# Edits to an antibody Fv against acyl carrier protein

The target is acyl carrier protein: MERIAAWLHEKNPGLDGPIDVDEDLIEARLIDSMDFLEFIDLLEEISGDSIDLQDVTIDDFRTLGRVERRFLTAPGTAAAPAAAG

The starting Fv, numbered sequentially along each chain, is: VH: EVQLVQSGAEVKKPGASVKVSCKASGYTLTKYWTHWVRQAPGQGLEWIGGIYSARGTTKYRQKFQGRVTMTADTSTSTVYMELSSLRSEDTAVYYCARYQVLVDPDGIYFYLDVWGQGTLVTVSS VL: DVQVTQSPSSLSASVGDRVTITCRSSQSLTDNPLSEGLSWYLHKPGKAPQLLIYEVSNRASGVPDRFSGSGSGTDFTLTISSLQPEDFATYYCMQIGPYPLTFGQGTKVEIK

Here is the predicted structure of the unmutated complex.
Amino acid sequence: MERIAAWLHEKNPGLDGPIDVDEDLIEARLIDSMDFLEFIDLLEEISGDSIDLQDVTIDDFRTLGRVERRFLTAPGTAAAPAAAG
Amino acid sequence: EVQLVQSGAEVKKPGASVKVSCKASGYTLTKYWTHWVRQAPGQGLEWIGGIYSARGTTKYRQKFQGRVTMTADTSTSTVYMELSSLRSEDTAVYYCARYQVLVDPDGIYFYLDVWGQGTLVTVSS
Amino acid sequence: DVQVTQSPSSLSASVGDRVTITCRSSQSLTDNPLSEGLSWYLHKPGKAPQLLIYEVSNRASGVPDRFSGSGSGTDFTLTISSLQPEDFATYYCMQIGPYPLTFGQGTKVEIK
Repeated sequence: MERIAAWLHEKNPGLDGPIDVDEDLIEARLIDSMDFLEFIDLLEEISGDSIDLQDVTIDDFRTLGRVERRFLTAPGTAAAPAAAG
Repeated sequence: EVQLVQSGAEVKKPGASVKVSCKASGYTLTKYWTHWVRQAPGQGLEWIGGIYSARGTTKYRQKFQGRVTMTADTSTSTVYMELSSLRSEDTAVYYCARYQVLVDPDGIYFYLDVWGQGTLVTVSS
Repeated sequence: DVQVTQSPSSLSASVGDRVTITCRSSQSLTDNPLSEGLSWYLHKPGKAPQLLIYEVSNRASGVPDRFSGSGSGTDFTLTISSLQPEDFATYYCMQIGPYPLTFGQGTKVEIK
């Protein structure tokens, strides 16, 4: 989760302070069209699993809480085979 | 002025391999998937697969799995598609296309917005 | 795999005619926002395919107003309100639902 928050701050230099776990990242434009695939790449790197974009909805990305529940399973995730995007 | 420029036409014998290049200009290749689509004579469009250039992540249509390899060289802004064990039915025009993503509060949308000019690959004995 | 079926496979029309092309998918394409990608492409011999319509109904940049898209669920339509000589081409719908990405069989529009 810290890596995601750091990435969001990197992409949004005017963003001060902690990001609320319930803040809508999409409505607030904290994740935009130019950076979305990079965000997916980061999530896959953290989780060690592939994300099939055709199996998810926009709501899966709306908040840090939703992202964690949907994509970030256990901290000790074993190395998985590389997945297709 | 976003562009994709492909390598020239190829003539190959059955059993050979072909490698087609797709050079991007006017945008950052590593922010996008690039997809490959072909059209055999008298046929419609057929998706082959795609590559996400930042990581080299690939997704291939099952019928091409094991025969196709897609790679990216981000230093030259170029994507490659290599198809091996060529058959006569692989004769087609091969296109690369940029996979655009639009993020909106109502959803995230995908489409192929910029296409290369096409590369004719002819496989004949 | 999601099947996408276009009709008609070909048509002949005069300049000024209204042309309607339909596309039907084997699964609903508007239930999942990340896979709500029904697009329409124009393809002329010797040229790259050209995006006309994305997201069912949005015209791509530079596409004339005579092109419009509509539909929801499994049924989608491309309409050319007044056919022009430059509109002779093959038209494809494409779905971005589950992989593999799939195109309709194409509709060849011939100008009399």

All structures and binding outcomes here come from a structure prediction model, and none has been measured experimentally.

## Light-chain Y99P

What happens when proline replaces Tyr99 in CDR-L3?

Y99P scores below the starting design, which remains the reference. Tyr99 rests against target Gln54, whereas the variant cannot be placed on the target with confidence. Proline removes the aromatic ring and restricts the backbone, and either could be responsible.

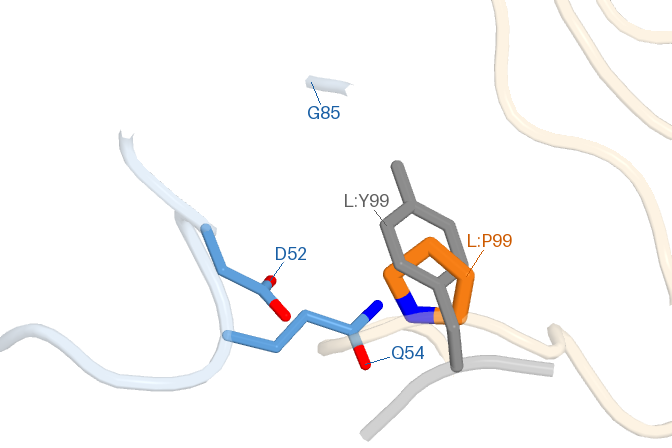
Light-chain Y99P is laid onto the earlier pose, with the old side chain gray, the new one orange, and target residues including Asp52 and Gln54 blue. In every panel, a dashed line is a polar contact in that particular model; the description keeps to bonds found in a majority of the models.

## Light-chain G97A

How does a methyl group fare at CDR-L3 position 97?

G97A is predicted to be harmless, with no gain, and is not kept. The backbone hydrogen bond from Gly97 to target Gln54 gives way to a glancing contact. Elsewhere, heavy-chain Tyr99 replaces heavy-chain Tyr52 against target Leu37, light-chain Asn32 settles against Gln54, and heavy-chain Phe110 leaves target Leu53. These shifts may cancel out.

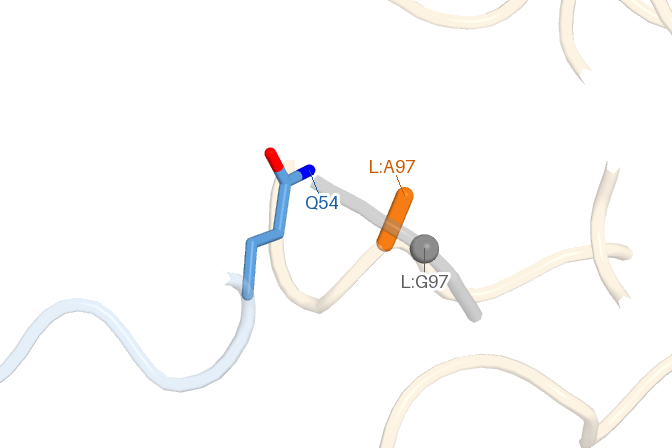
Light-chain G97A is shown by target Gln54, with the old binder laid onto the new pose.

## Light-chain P98N

What does asparagine do in place of Pro98?

P98N scores level with the reference, which stays. Both residues only graze target Gln54, suggesting that the proline ring is not essential to this part of CDR-L3.

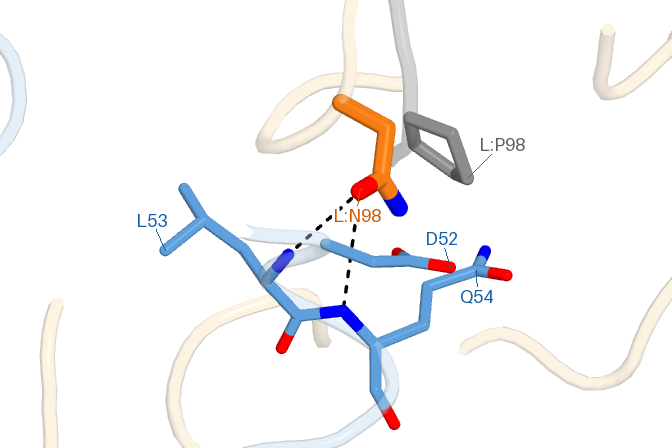
Light-chain P98N appears with target Asp52, Leu53 and Gln54, the old binder laid onto the new pose.

## Heavy-chain R55F and P105E

What follows from phenylalanine in CDR-H2 and glutamate in CDR-H3?

Together, R55F and P105E are predicted to be harmful and are dropped. In the reference, Arg55 forms salt bridges with target Asp41 and Glu44. Pro105 lies against target Glu27 and Arg29, and its backbone hydrogen-bonds to target Arg62.

The variant has no reliable binding geometry. Phenylalanine cannot pair with the acidic side chains, and glutamate may be repelled by Glu27, but the trial does not separate these effects.

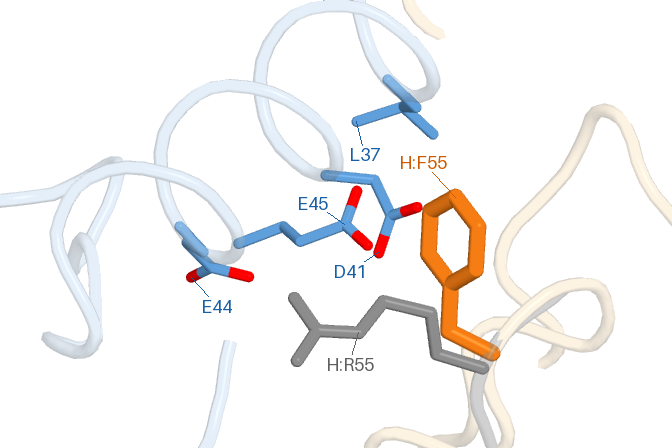
Heavy-chain R55F is laid onto the earlier pose beside target Leu37, Asp41, Glu44 and Glu45.

## Light-chain P98Y and Y99L

What if CDR-L3 carries tyrosine at 98 and leucine at 99?

The variant with P98Y and Y99L scores below the reference and is set aside. Its position on the target is uncertain. A bulky ring replaces a proline that only brushes target Gln54, while the ring that did lie against Gln54 is removed. Either edit could account for the decline.

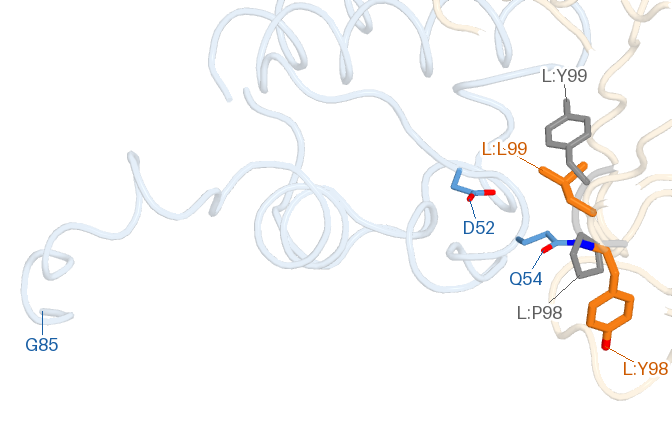
Light-chain P98Y and Y99L are shown with target Asp52 and Gln54.

## Light-chain I96L

Does it matter where the side chain branches at CDR-L3 position 96?

I96L scores about the same as the reference and is not carried forward. Ile96 makes marginal contact with target Gln54, and Leu96 has no consistent partner on the target. Swapping similar hydrophobic residues probably matters little when neither is closely engaged.

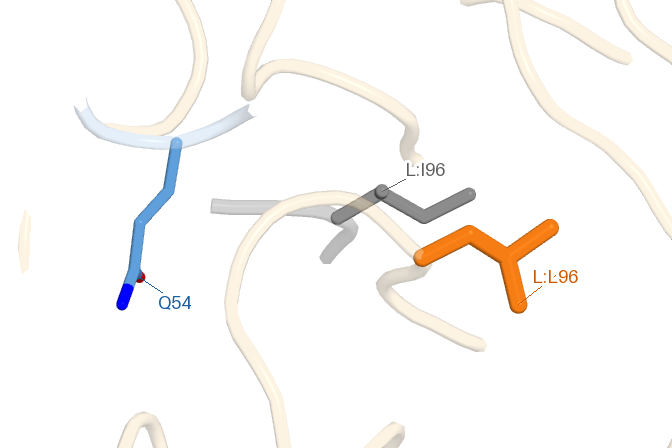
Light-chain I96L is shown with target Gln54.

## Heavy-chain R55S and I108K

How does the design respond to losing a positive charge in CDR-H2 and gaining one in CDR-H3?

R55S with I108K is predicted to be harmful, so the reference stands. The model finds no dependable placement for the variant. Serine is short and neutral, unable to reproduce the salt bridges from Arg55 to target Asp41 and Glu44. Lysine brings a charge to where Ile108 meets the hydrophobic target residues Phe36 and Ile58. Both are plausible costs, though neither is tested alone.

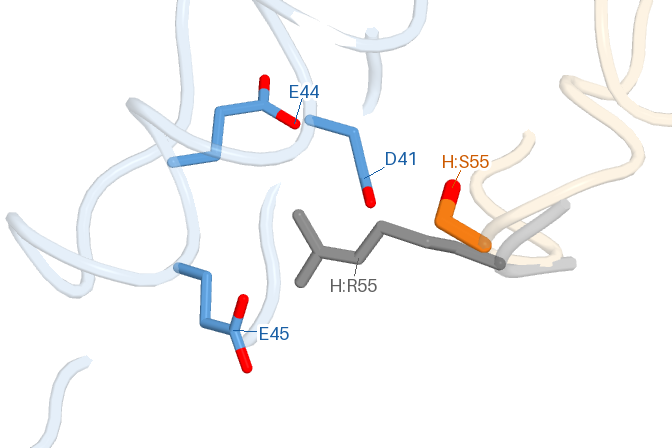
Heavy-chain R55S is laid onto the earlier pose near target Asp41, Glu44 and Glu45.

## Light-chain P33Y and Y99S

What comes of adding a tyrosine to CDR-L1 while removing one from CDR-L3?

The pairing of P33Y and Y99S scores on a par with the reference and is not adopted. Pro33 has no lasting target contact, but Tyr33 lies along target Gln54, Asp55, Val56 and Thr57. Ser99, meanwhile, gives up the packing of Tyr99 against Gln54. Light-chain Leu34 picks up target Leu53, and heavy-chain Trp33 loses target Leu37. The added contacts may simply offset the lost ones.

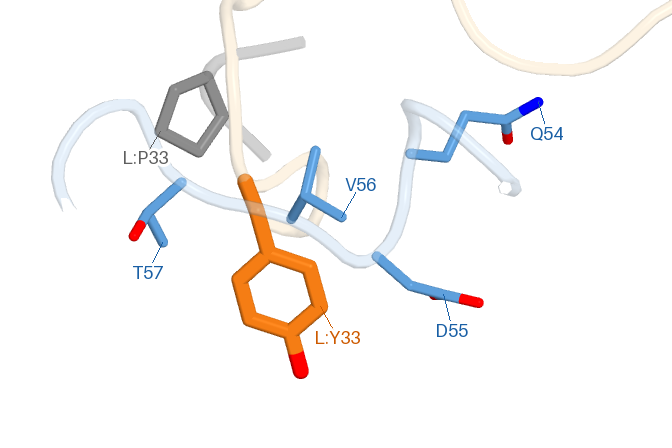
Light-chain P33Y is shown with target Gln54 through Thr57, the old binder laid onto the new pose.

## Light-chain L34F

How does a larger hydrophobic residue fare at CDR-L1 position 34?

L34F scores below the reference and is discarded. Leu34 sits against target Val56, Thr57 and Phe61, and with phenylalanine the complex is no longer modelled confidently. The chemistry looks compatible, so the likelier problem is that a rigid ring needs more room than this spot offers.

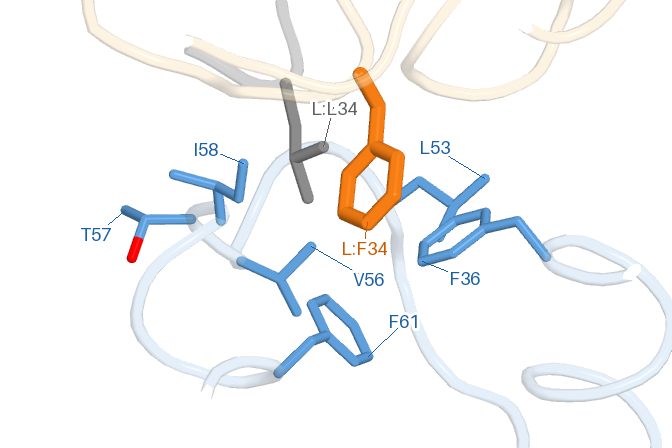
Light-chain L34F appears among target residues including Val56, Thr57, Ile58 and Phe61.

## Heavy-chain V101I and D106A

What happens when CDR-H3 gains a little bulk and loses an acidic group?

V101I with D106A scores above the reference, and this variant becomes the new reference. Ile101 covers target Phe36 and Leu37, as valine did, while Ala106, like the aspartate, only skims target Ile58.

Elsewhere in the heavy chain, Tyr52 gains a hydrogen bond to target Asp41, Pro105 reaches target Ile26, and Ile108 reaches target Phe61. Heavy-chain Val103 loses target Asp32, and light-chain Leu34 loses target Val56. Isoleucine may fill the hydrophobic patch better, and removing a negative charge may suit this acidic target, but the gain can be assigned only to the pair.

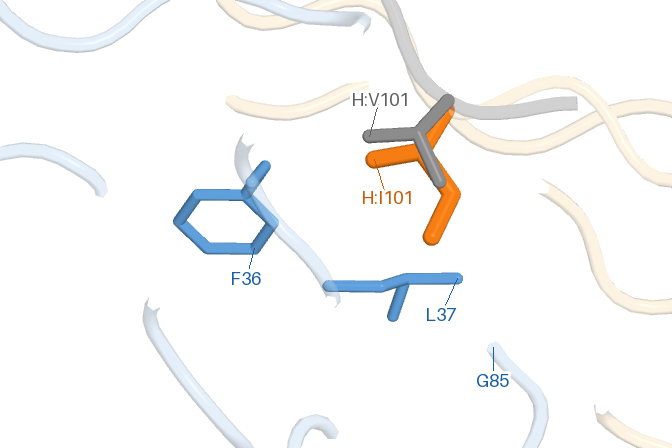
Heavy-chain V101I is shown with target Phe36 and Leu37.

## Heavy-chain Y52F and light-chain Y99S

What is the effect of replacing a tyrosine in each chain?

Heavy-chain Y52F with light-chain Y99S scores far below the reference, and neither is kept. No trustworthy pose emerges. In the reference, Tyr52 lies against target Leu37 and Asp41 and hydrogen-bonds to Asp41, which a phenylalanine side chain cannot do. Tyr99 now has only slight contact with target Gln54.

This points toward the missing Tyr52 hydroxyl, without proving it: Y99S is tolerated in the earlier trial, but there P33Y may compensate.

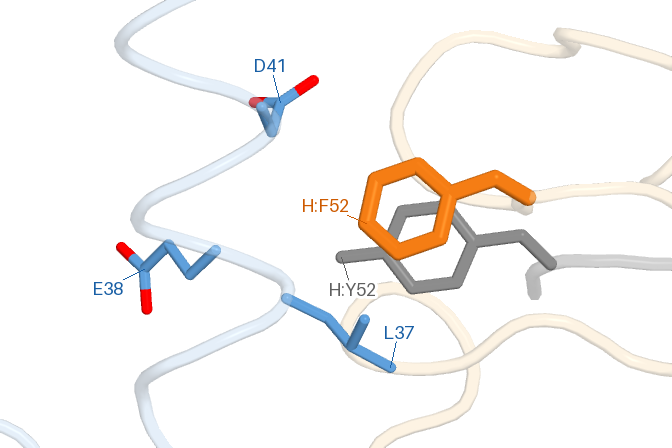
Heavy-chain Y52F is shown with target Leu37, Glu38 and Asp41.

## Heavy-chain K59M and light-chain Y99M

How does methionine perform in both CDR-H2 and CDR-L3?

The combination of heavy-chain K59M and light-chain Y99M is predicted to be harmful, leaving the reference unchanged. Position 59 has no persistent target contact before or after, and Met99 grazes target Gln54 much as tyrosine does. Heavy-chain Ile101 even gains a backbone hydrogen bond to target Ser33, and light-chain Leu34 regains target Val56. The contacts do not explain this result.

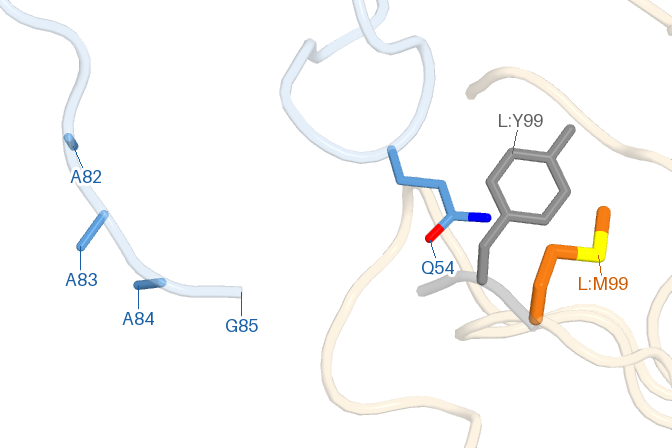
Light-chain Y99M is shown with target Gln54 and Ala82 through Gly85.

## Light-chain P98Y

What does tyrosine at position 98 do by itself?

P98Y is predicted to be very harmful and is not retained. Pro98 hardly meets target Gln54, yet the variant lacks a convincing bound arrangement. Since asparagine is tolerated here in the starting design, the bulk of tyrosine is a likelier cause than the loss of proline, perhaps because it distorts CDR-L3.

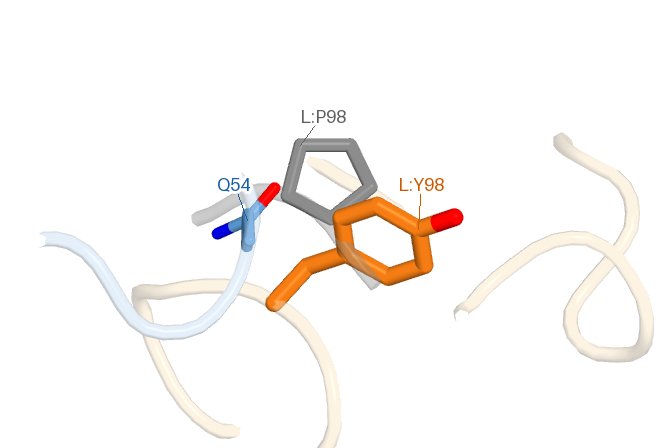
Light-chain P98Y is shown with target Gln54.

## Light-chain L34A

How does a smaller side chain fare at CDR-L1 position 34?

L34A is predicted to be helpful and joins the reference. Going into this trial, Leu34 rests against target Gln54, whereas Ala34 sits against target Thr57. Heavy-chain Val103 also loses contact with target Ile26. Taken with the phenylalanine result, this suggests that space is tight and a small residue lets the loop fit more comfortably.

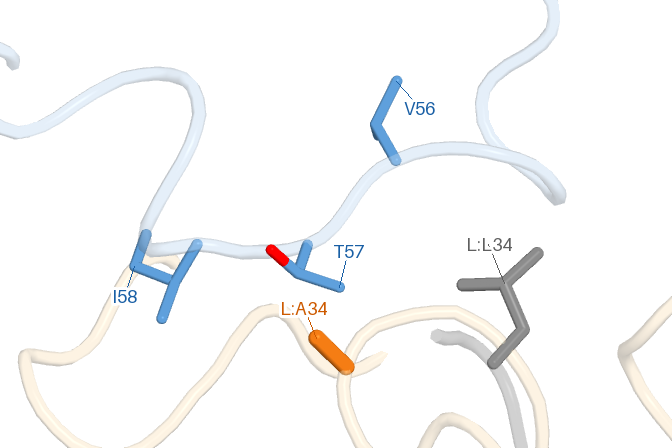
Light-chain L34A appears with target Val56, Thr57 and Ile58, the old binder laid onto the new pose.

## Light-chain I96T and G97R

What do polar residues do at CDR-L3 positions 96 and 97?

With I96T and G97R, the design scores above the reference, and both edits are kept. Beforehand, Ile96 has no stable target contact and Gly97 only brushes target Gln54. Now the Thr96 backbone hydrogen-bonds to Gln54, while Arg97 lies against that glutamine and hydrogen-bonds to the backbone of target Leu53.

Arginine offers both a long packing surface and hydrogen-bond donors, and threonine may help position the loop. Their separate contributions are unknown.

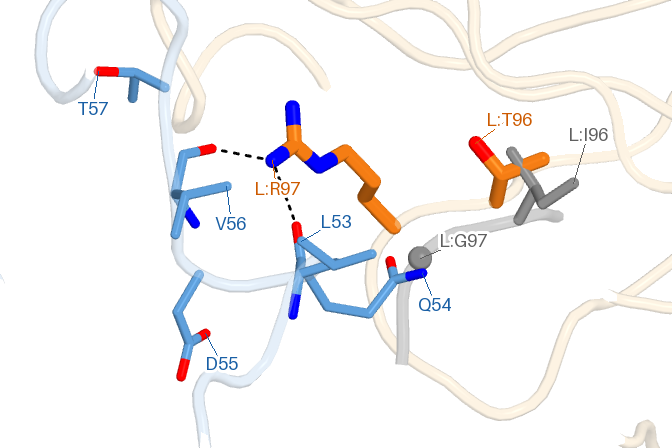
Light-chain I96T and G97R are shown with target Leu53 through Thr57.

## The resulting design

Which variant ranks highest?

The best design carries heavy-chain V101I and D106A with light-chain L34A, I96T and G97R. It scores far above the starting design, and its interface is predicted with confidence.

Its sequence is: VH: EVQLVQSGAEVKKPGASVKVSCKASGYTLTKYWTHWVRQAPGQGLEWIGGIYSARGTTKYRQKFQGRVTMTADTSTSTVYMELSSLRSEDTAVYYCARYQILVDPAGIYFYLDVWGQGTLVTVSS VL: DVQVTQSPSSLSASVGDRVTITCRSSQSLTDNPASEGLSWYLHKPGKAPQLLIYEVSNRASGVPDRFSGSGSGTDFTLTISSLQPEDFATYYCMQTRPYPLTFGQGTKVEIK

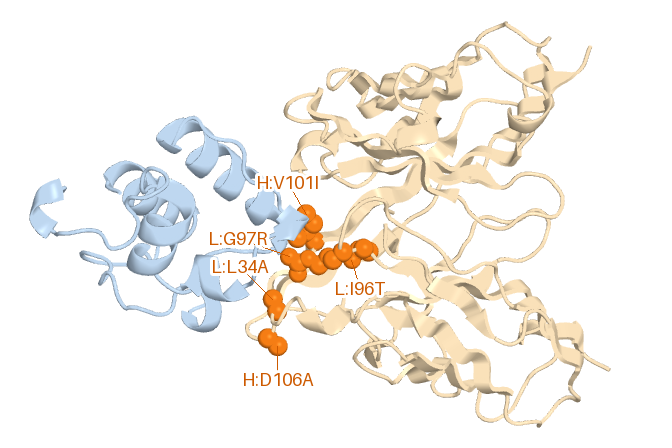
The whole final complex shows the target in pale blue and the binder in pale orange, with side chains that differ from the start as orange spheres.

## What does this target want from a binder?

The predictions favor a hydrophobic CDR-H3 against the target's helices. Heavy-chain Ile101, Val103 and Ile108 gather around target Phe36, with Ile108 extending to target Ile58 and Phe61. Heavy-chain Trp33, Tyr52 and Ile101 cover target Leu37, and heavy-chain Phe110 meets target Leu53. The backbones of heavy-chain Val103 and Pro105 add hydrogen bonds to target Ser33 and Arg62, respectively.

Around this patch, the favored design meets acidic residues with positive charges and hydrogen-bond donors. Heavy-chain Lys31 pairs with target Asp35, heavy-chain Arg55 with target Asp41 and Glu44, and heavy-chain Tyr52 hydrogen-bonds to Asp41.

In the light chain, the predictions prefer a small residue at 34 and the Thr96 and Arg97 pair beside target Leu53 and Gln54, with Tyr99 retained against Gln54. They disfavor aromatic bulk at light-chain 34 or 98 and proline at light-chain 99. Removing heavy-chain Arg55 or the Tyr52 hydroxyl, or introducing heavy-chain Glu105 or Lys108, also looks best avoided, although that evidence comes only from paired edits.